Scientist: The target is a helix-turn-helix protein from Pseudomonadota.
Target sequence: MTPLQYQKKLRLLEARRMIPAQGMKVGSAAYATDYESPSQFSREYARMFGLPPKQDATTGSLALEDDVVKPRG
Starting antibody Fv, VH and VL each numbered sequentially from its first residue: VH: EVQLQESGPSLVKPSQTLSLTCSVTGDSITRRLWSWIRKFPGNKLEYMGYIDPDGDTYYHPSLKSRISITRDTSKNQYYLQLNSVTTEDTATYYCARYSLMYWGQGTSVTVSS VL: DIVLTQSPATLSVTPGDSVSLSCRASQSVGLFLHWYQQKSHESPRLLIKYARFRESGIPSRFSGSGSGTDFTLSINSVETEDFGMYFCQQSRSLPWTFGGGTKLEIK

Predicted starting complex, target first:
């Protein structure tokens, strides 16, 4: 995983937390993490987590782990 | 380039309403979340809240009874109202994009008789 | 609210010195800790996002480290334009909170 990919993962993890924990709408989470469009955000989110944001949020109350993701050296 | 500029009065009397405007250029306020932050004397920073693309808001719990953040999309402006101010509301007020990457220059507000 | 405690309150240094600024959180913020610089009469400037990633245009002499509750901003070979206030900020939980700042001043 490149440093750029790792930073992108952290942005997506932050956004994933915003939706269930703060009740933030999916489009707002995209913009809160500085994506240019909700469409781009949704594609990158699904690639990272296996589900689009809307579906991920509706699979129940996710107890998202407070992961400290180690950078690859 | 995104630029933000605060405007409003520099002096407000206690018990009155503080009203500030943030004018945004280089970005549409309907495509981002927009924040207000203030810095007290002594360098204490406080995140006050945000407004989202749909006009929905988040407010700091300690301010929730007195704060209002609104917008006018036709002017590309968003606004802060803080009701019933006291001298403890004396601060420099900043508008900023939610990610806190872009900040206005700040406007100094003194609450005094 | 997550409290961020910065130390020291003031660092007095000569240009060319290397320094470390500390930020400690009252509970874990993971990597959701960010560093800002604020010079006199200016607005804050984002330096480091997610504890360790320099923003575009930030000189390589700035670096960040840490996770969880204990974070460090390091400046290798301080330059004259580096003097000012430094703040940490967490984005783990609303409300976002800031540290009380460290003033970096010329000796």
């Amino acid at each position: 995983m490149t440093p750029l990919q790792y930073q992108k993962k952290l942005r997506l993890l932050e956004a994933r937390r915003m939706i269930p924990a703060q009740g933030m709408k999916v489009g707002s989470a995209a913009y809160a993490t500085d994506y240019e469009s909700p469409s781009q955000f949704s594609r990158e989110y699904a690639r990272m987590f296996g589900l689009p944001p809307k579906q991920d949020a509706t699979t129940g109350s996710l107890a998202l782990e407070d992961d400290v993701v180690k950078p690859r050296g | 380039e995104v630029q933000l500029q605060e405007s409003g009065p520099s002096l407000v009397k206690p018990s009155q309403t503080l009203s500030l405007t943030c004018s945004v250029t280089g970005d549409s306020i309907t495509r981002r979340l927009w924040s207000w932050i203030r810095k007290f004397p002594g360098n204490k920073l406080e995140y006050m809240g945000y407004i989202d693309p749909d006009g929905d808001t988040y407010y700091h719990p300690s301010l929730k009874s007195r704060i209002s953040i609104t917008r006018d999309t036709s002017k590309n402006q968003y606004y802060l109202q803080l009701n019933s101010v006291t001298t403890e509301d004396t601060a420099t007020y900043y508008c900023a994009r939610y990610s806190l990457m872009y900040w206005g220059q700040g406007t100094s507000v003194t609450v005094s008789s | 609210d997550i409290v961020l405690t910065q130390s020291p309150a003031t660092l007095s240094v000569t240009p060319g010195d290397s320094v470390s600024l500390s930020c400690r959180a009252s509970q874990s913020v993971g990597l959701f800790l960010h560093w800002y610089q604020q010079k006199s009469h200016e607005s804050p400037r984002l330096l480091i996002k997610y504890a360790r990633f320099r923003e575009s245009g930030i000189p390589s002499r700035f670096s960040g480290s840490g996770s969880g509750t204990d974070f460090t901003l390091s400046i290798n070979s301080v330059e004259t334009e580096d003097f000012g206030m430094y703040f940490c900020q967490q984005s783990r939980s609303l409300p976002w909170t800031f540290g009380g700042g460290t003033k970096l001043e010329i000796k």
The structures and binding outcomes we discuss all come from a structure prediction model, not from measurement. Is the VH Y50F variant, changed in CDR-H2, a stronger binder than the starting design?

Colleague: No, it is predicted to be far weaker, so the starting design remains the working design. Y50 packs on the target's M24. The change removes only a hydroxyl, yet the model finds no pose for F50 that it trusts. The contacts therefore don't say why the loss is so large.

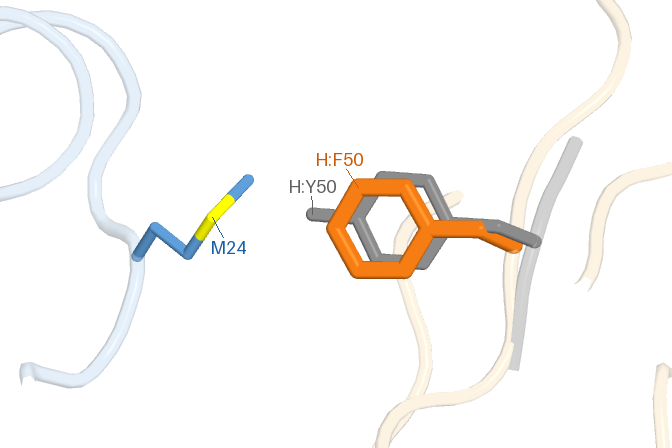
VH Y50F in close-up beside the target's M24, with the old side chain gray, the new one orange and the target blue. Here and below, any dashes link polar atoms that lie close in one sampled model; the text follows the consensus of the predictions, so the two can differ.

Scientist: Would VL L31F, in CDR-L1, leave the binder binding the target any differently?

Colleague: No, the prediction is essentially no difference, and the working design keeps L31. Leucine packs on the target's L10 and V68, while phenylalanine keeps only V68. Elsewhere, VH R32 picks up packing on the target's Y31. Both side chains are hydrophobic, which probably explains why the swap is tolerated.

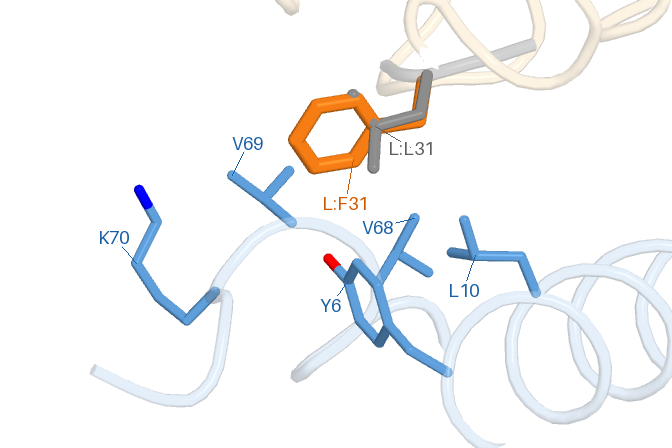
VL L31F in close-up, with the target's Y6, L10, V68, V69 and K70.

Scientist: What would you expect VL G30F/R92Y, in CDR-L1 and CDR-L3, to do to the strength of binding, if anything?

Colleague: Probably strengthen it; this variant is predicted to be better and becomes the working design. G30 makes hardly any contact, near the target's D66, whereas F30 packs on E65 and V68. R92 has a salt bridge with D66 but sits close to the target's R17, a like charge. Y92 gives up that salt bridge, still packs on R17 and adds a backbone H-bond to it. VL F32 also gains packing on L64. Added hydrophobic surface and relief of the charge clash may both help, but the two changes came together, so neither can take the credit.

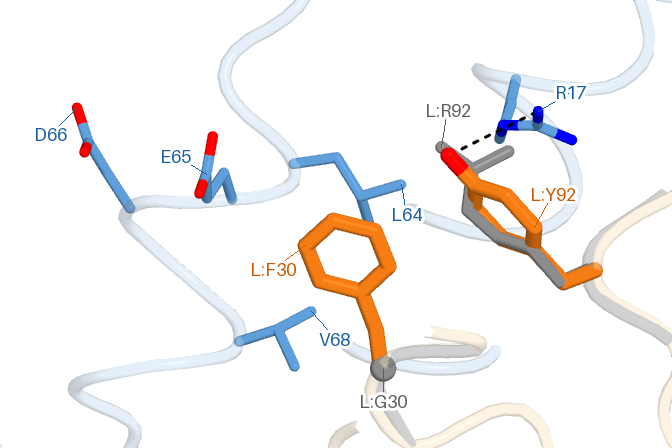
VL R92Y and G30F in close-up, with the target's R17, L64, E65, D66 and V68.

Scientist: Is the VH R32N/Y50D variant, changed in CDR-H1 and CDR-H2, worth pursuing for binding?

Colleague: No, it is predicted to bind worse, so both original residues stay. R32 forms a salt bridge with the target's E36 and its side chain H-bonds to the backbone of Y35. N32 only packs on the target's Y31. D50 has no steady contact in place of tyrosine's packing on M24, and VH L33 and Y98 lose packing too. Losing a positive charge opposite E36 and an aromatic ring beside M24 could each hurt; the pair doesn't separate them.

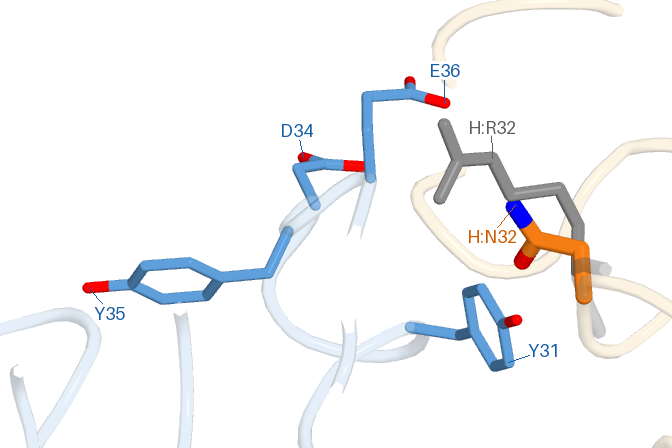
VH R32N in close-up, with the target's Y31, D34, Y35 and E36.

Scientist: Does the VL F53W/S91G variant, changed in CDR-L2 and CDR-L3, lose affinity for the target?

Colleague: Yes, affinity is predicted to drop, and the working design is unchanged. F53 packs on the target's Y6, Q7 and L10; W53 reaches P3, Y6 and Q7 but leaves L10. S91 H-bonds to the target's E14, and glycine has no side chain to do that. The lost H-bond is a plausible cause, though the tryptophan may share the blame.

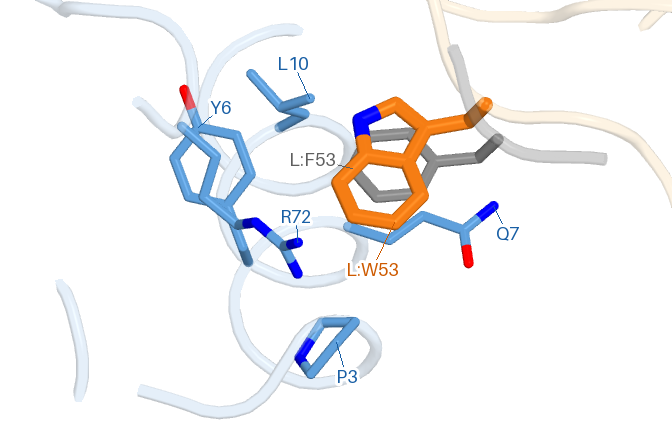
VL F53W in close-up, with the target's P3, Y6, Q7, L10 and R72.

Scientist: Could you say whether VH R31A with VL F32L, both in first CDR loops, is a favourable change for binding?

Colleague: Unfavourable, by the prediction, so neither change is kept. R31 packs on the target's Y31 and its side chain H-bonds to the backbone of E36; alanine all but loses both. VL F32 packs on E14 and L64, and leucine keeps only E14. VL L31 also loses V68, while VH Y98 gains M24. Both new side chains are smaller, which fits the lost contact, but the loss can't be divided between them.

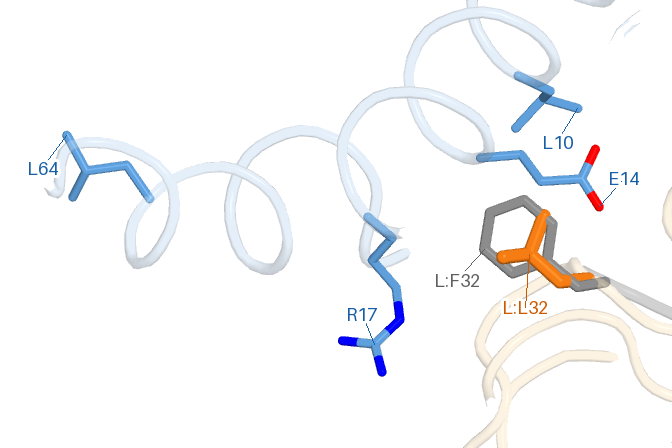
VL F32L in close-up, with the target's L10, E14, R17 and L64.

Scientist: Is the VL F30L/Y92L variant a stronger binder than the working design?

Colleague: No, it is predicted to be about equivalent, and the working design keeps F30 and Y92. L30 still packs on E65 and V68 and adds L64. L92 keeps both the packing on R17 and the backbone H-bond to it. Greasy bulk seems to matter more here than an aromatic ring.

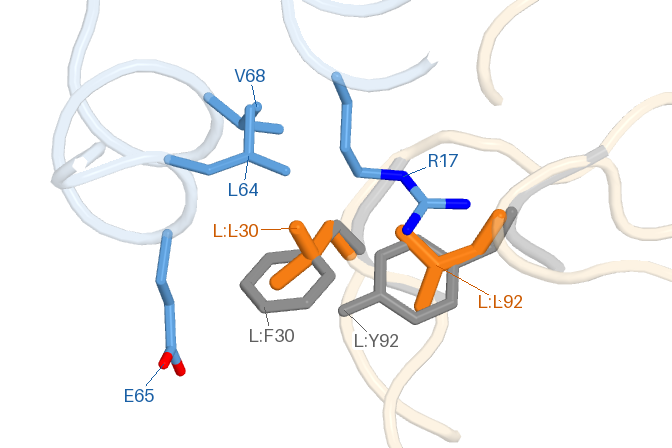
VL F30L and Y92L in close-up, with the target's R17, L64, E65 and V68.

Scientist: Would VH Y98T with VL F53S, in CDR-H3 and CDR-L2, leave the binder binding any differently?

Colleague: Yes, more strongly, according to the prediction, and T98 and S53 enter the working design. The contacts don't readily explain it. Y98 packs on the target's M18 and A32, and T98 keeps only A32. S53 hardly touches Y6 and Q7, where phenylalanine packed. VH R97 also loses its salt bridge with D34. In return, VL S91 gains a backbone H-bond to Q22, and VH D56 packs on K25. Which change helps remains open.

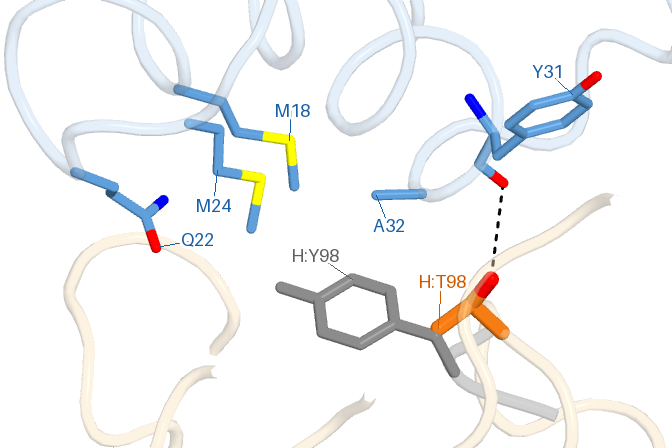
VH Y98T in close-up, with the target's M18, Q22, M24, Y31 and A32.

Scientist: What would you expect VH D54E, in CDR-H2, to do to the strength of binding?

Colleague: Probably nothing; it is predicted to rank level, and D54 stays. Either acid forms a salt bridge with the target's K25. The negative charge is preserved, which likely matters more than the slightly longer side chain.

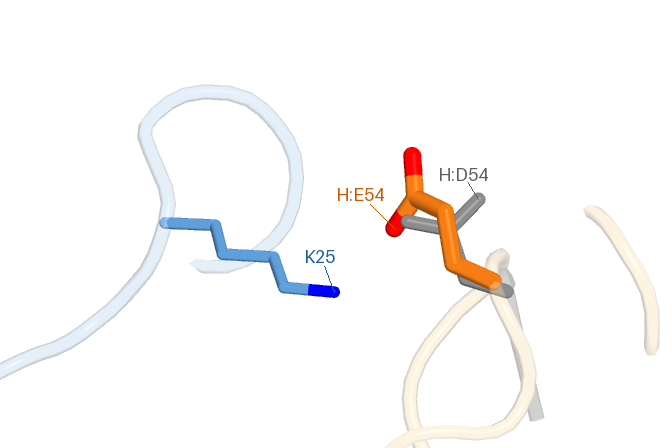
VH D54E in close-up, with the target's K25.

Scientist: Is VH R31K with VL L31I, both in first CDR loops, worth pursuing for binding?

Colleague: No, it is predicted to bind worse, and the working design stands. VH K31 still packs on the target's Y31, as arginine did. VL I31 keeps L10 but loses V68, and VL L94 loses a backbone H-bond to Q22. The poorer fit of isoleucine is a reasonable suspect, not a proven one.

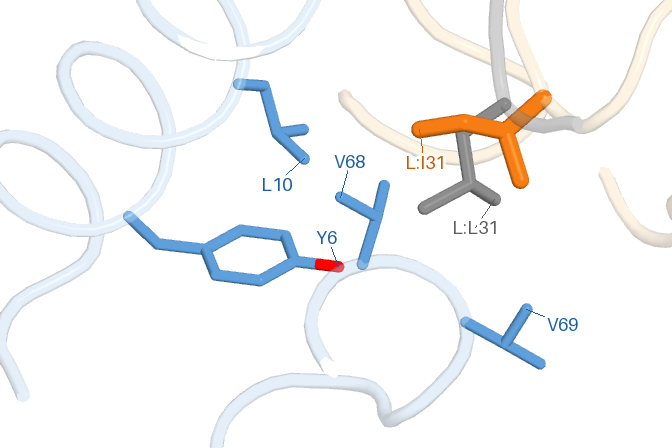
VL L31I in close-up, with the target's Y6, L10, V68 and V69.

Scientist: Does the VH L33V/VL S91P variant, changed in CDR-H1 and CDR-L3, lose affinity?

Colleague: Yes, a great deal is predicted to be lost, so neither change is carried forward. L33 packs on the target's S28 and A32, and the smaller valine keeps only S28. P91 retains the backbone H-bond to Q22 but cannot make serine's side-chain H-bond to E14. VL F30 and F32 gain some packing, evidently without compensating. Either change could be responsible.

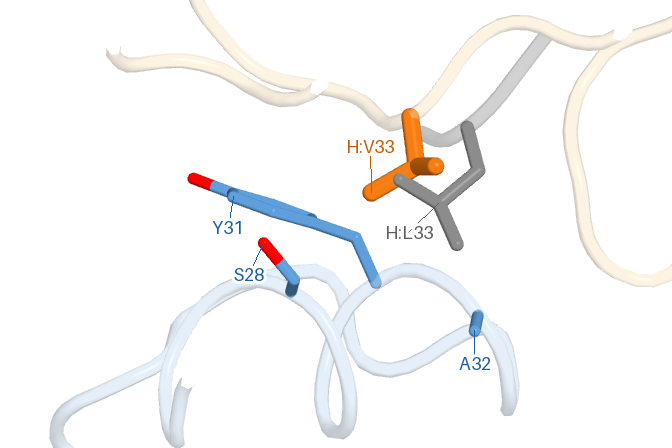
VH L33V in close-up, with the target's S28, Y31 and A32.

Scientist: Is VL Y50H, in CDR-L2, a favourable change for binding the target?

Colleague: Neutral, as predicted, and the working design keeps Y50. Histidine holds the H-bond to the target's E14 and the packing on L10 and R11, losing only the packing on E14. Both are aromatic side chains that can H-bond, which probably explains the tie.

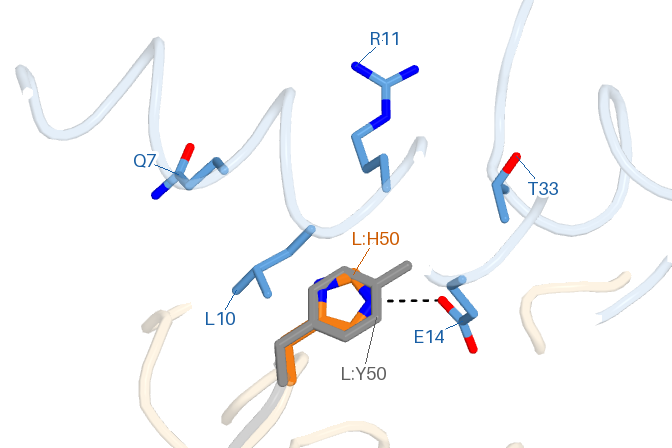
VL Y50H in close-up, with the target's Q7, L10, R11, E14 and T33.

Scientist: Is the VH T98N variant, changed in CDR-H3, a stronger binder than the working design?

Colleague: Yes, it is predicted to be stronger, and N98 joins the working design. T98 packs on the target's A32, while N98 packs on its Y31. VH R32 gains a side-chain H-bond to the backbone of E36, though VH R31 lets go of the target's Y31. The larger polar side chain may suit this spot better, and here the change is tested alone.

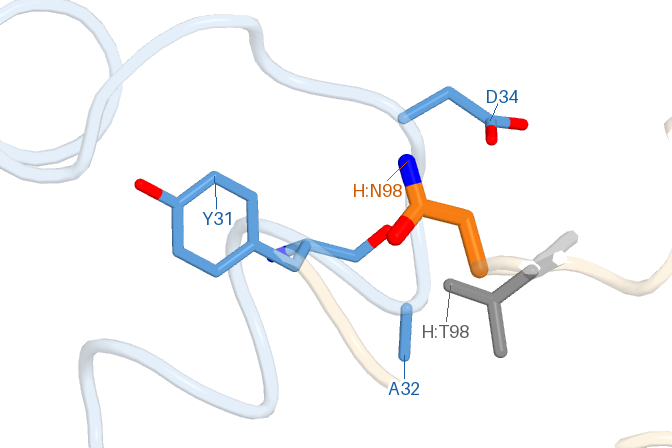
VH T98N in close-up, with the target's Y31, A32 and D34.

Scientist: Would VL F32Y/S91H, in CDR-L1 and CDR-L3, leave the binder binding any differently?

Colleague: Yes, far more weakly, the model predicts, so F32 and S91 stay. F32 packs on L13, E14 and L64, but Y32 keeps only E14. H91 still H-bonds to E14 and adds packing on E14 and A32, yet loses the backbone H-bond to Q22. VL F30 and L31 lose packing as well. A hydroxyl may sit poorly in such a hydrophobic spot, though H91 could also contribute.

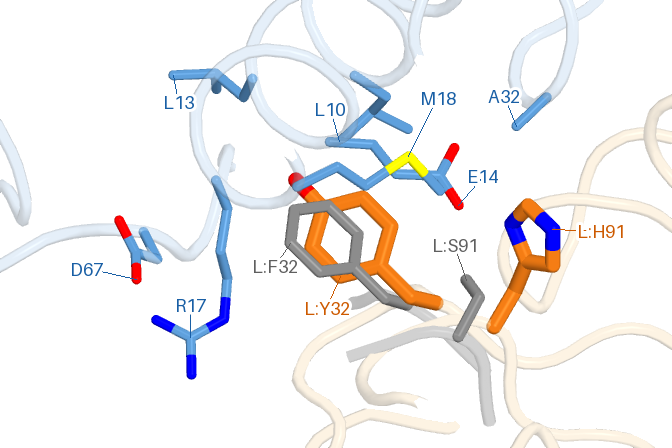
VL F32Y and S91H in close-up, with the target's L10, L13, E14, R17, M18, A32 and D67.

Scientist: What would you expect VH L33T with VL F32H, both in first CDR loops, to do to binding?

Colleague: Probably weaken it severely, so the working design is unchanged. VH L33 packs on S28 and A32, and VL F32 on L13, E14 and L64. The model can't settle either replacement into a reliable pose. Both changes put polar groups where hydrophobic ones sat, a likely problem, but their effects can't be told apart.

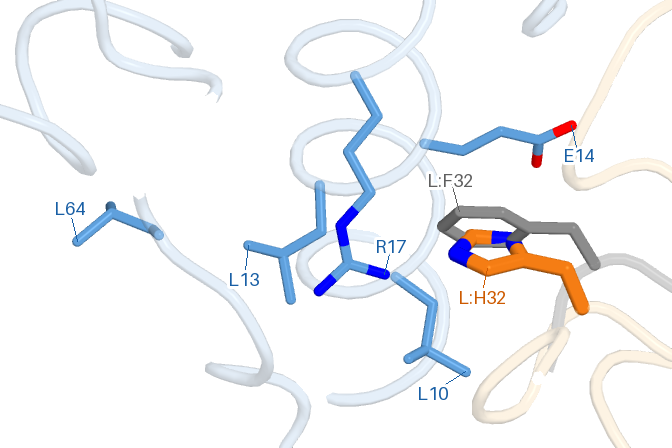
VL F32H in close-up, with the target's L10, L13, E14, R17 and L64.

Scientist: Is the VL F32Y/Y92L variant, changed in CDR-L1 and CDR-L3, worth pursuing for binding?

Colleague: No, it is predicted to bind far worse, and F32 and Y92 remain. L92 keeps its packing on R17 and its backbone H-bonds to R17 and Q22. Y32 again holds only E14, losing L13 and L64, and VL F30 and L31 lose packing too. Since Y92L was harmless alongside F30L, suspicion falls on F32Y, without isolating it.

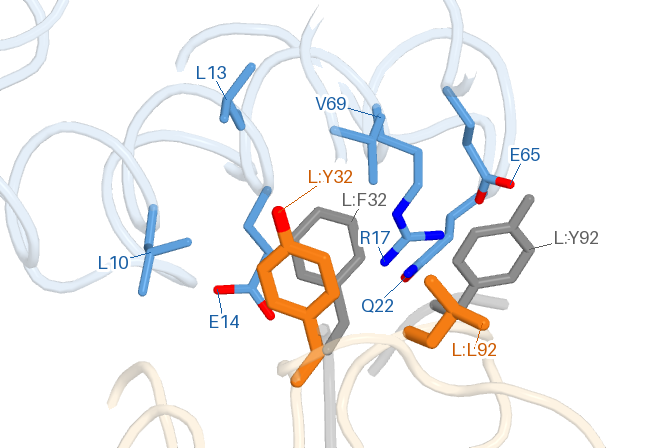
VL F32Y and Y92L in close-up, with the target's L10, L13, E14, R17, Q22, E65 and V69.

Scientist: Which design is the overall best, then?

Colleague: The one carrying VH Y98N with VL G30F, F53S and R92Y, predicted to bind far better than the start.
Final sequence: VH: EVQLQESGPSLVKPSQTLSLTCSVTGDSITRRLWSWIRKFPGNKLEYMGYIDPDGDTYYHPSLKSRISITRDTSKNQYYLQLNSVTTEDTATYYCARNSLMYWGQGTSVTVSS VL: DIVLTQSPATLSVTPGDSVSLSCRASQSVFLFLHWYQQKSHESPRLLIKYARSRESGIPSRFSGSGSGTDFTLSINSVETEDFGMYFCQQSYSLPWTFGGGTKLEIK

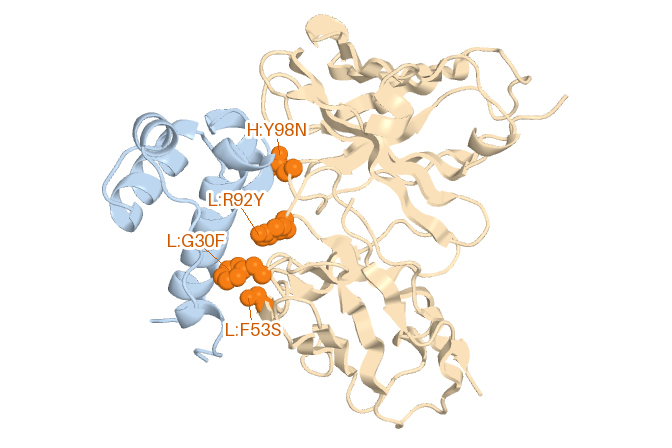
The whole final complex, with the target pale blue, the binder pale orange and the side chains that differ from the start as orange spheres.

Scientist: What does this target want from a binder?

Colleague: The predictions favor a VH that keeps Y50 against M24, the clearest single-change lesson: even phenylalanine fails there. They favor acids facing K25; at VH 54, aspartate and glutamate do equally well, while D52 and D56 are untested. R32 is best kept positive opposite E36, and L33 hydrophobic and full-sized, though both were changed only in pairs. At VH 98, asparagine beats threonine directly.

On VL, the predictions favor phenylalanine at 32, against L13, E14 and L64. Leucine, tyrosine and histidine all appear in losing variants, always with a partner. Position 30 wants hydrophobic bulk near L64 and V68, and 92 an uncharged side chain that packs on R17; phenylalanine or leucine serves at 30, tyrosine or leucine at 92. Leucine or phenylalanine suits 31, and tyrosine or histidine suits 50. Serine at 91 looks worth keeping for E14, since glycine, proline and histidine all came with losses, again in pairs. Serine at 53 is acceptable, even without much contact.

What to avoid is polarity at VL 32 or VH 33, positive charge beside R17, and judging a change by its contact count: the gain with VH Y98T/VL F53S came despite lost packing.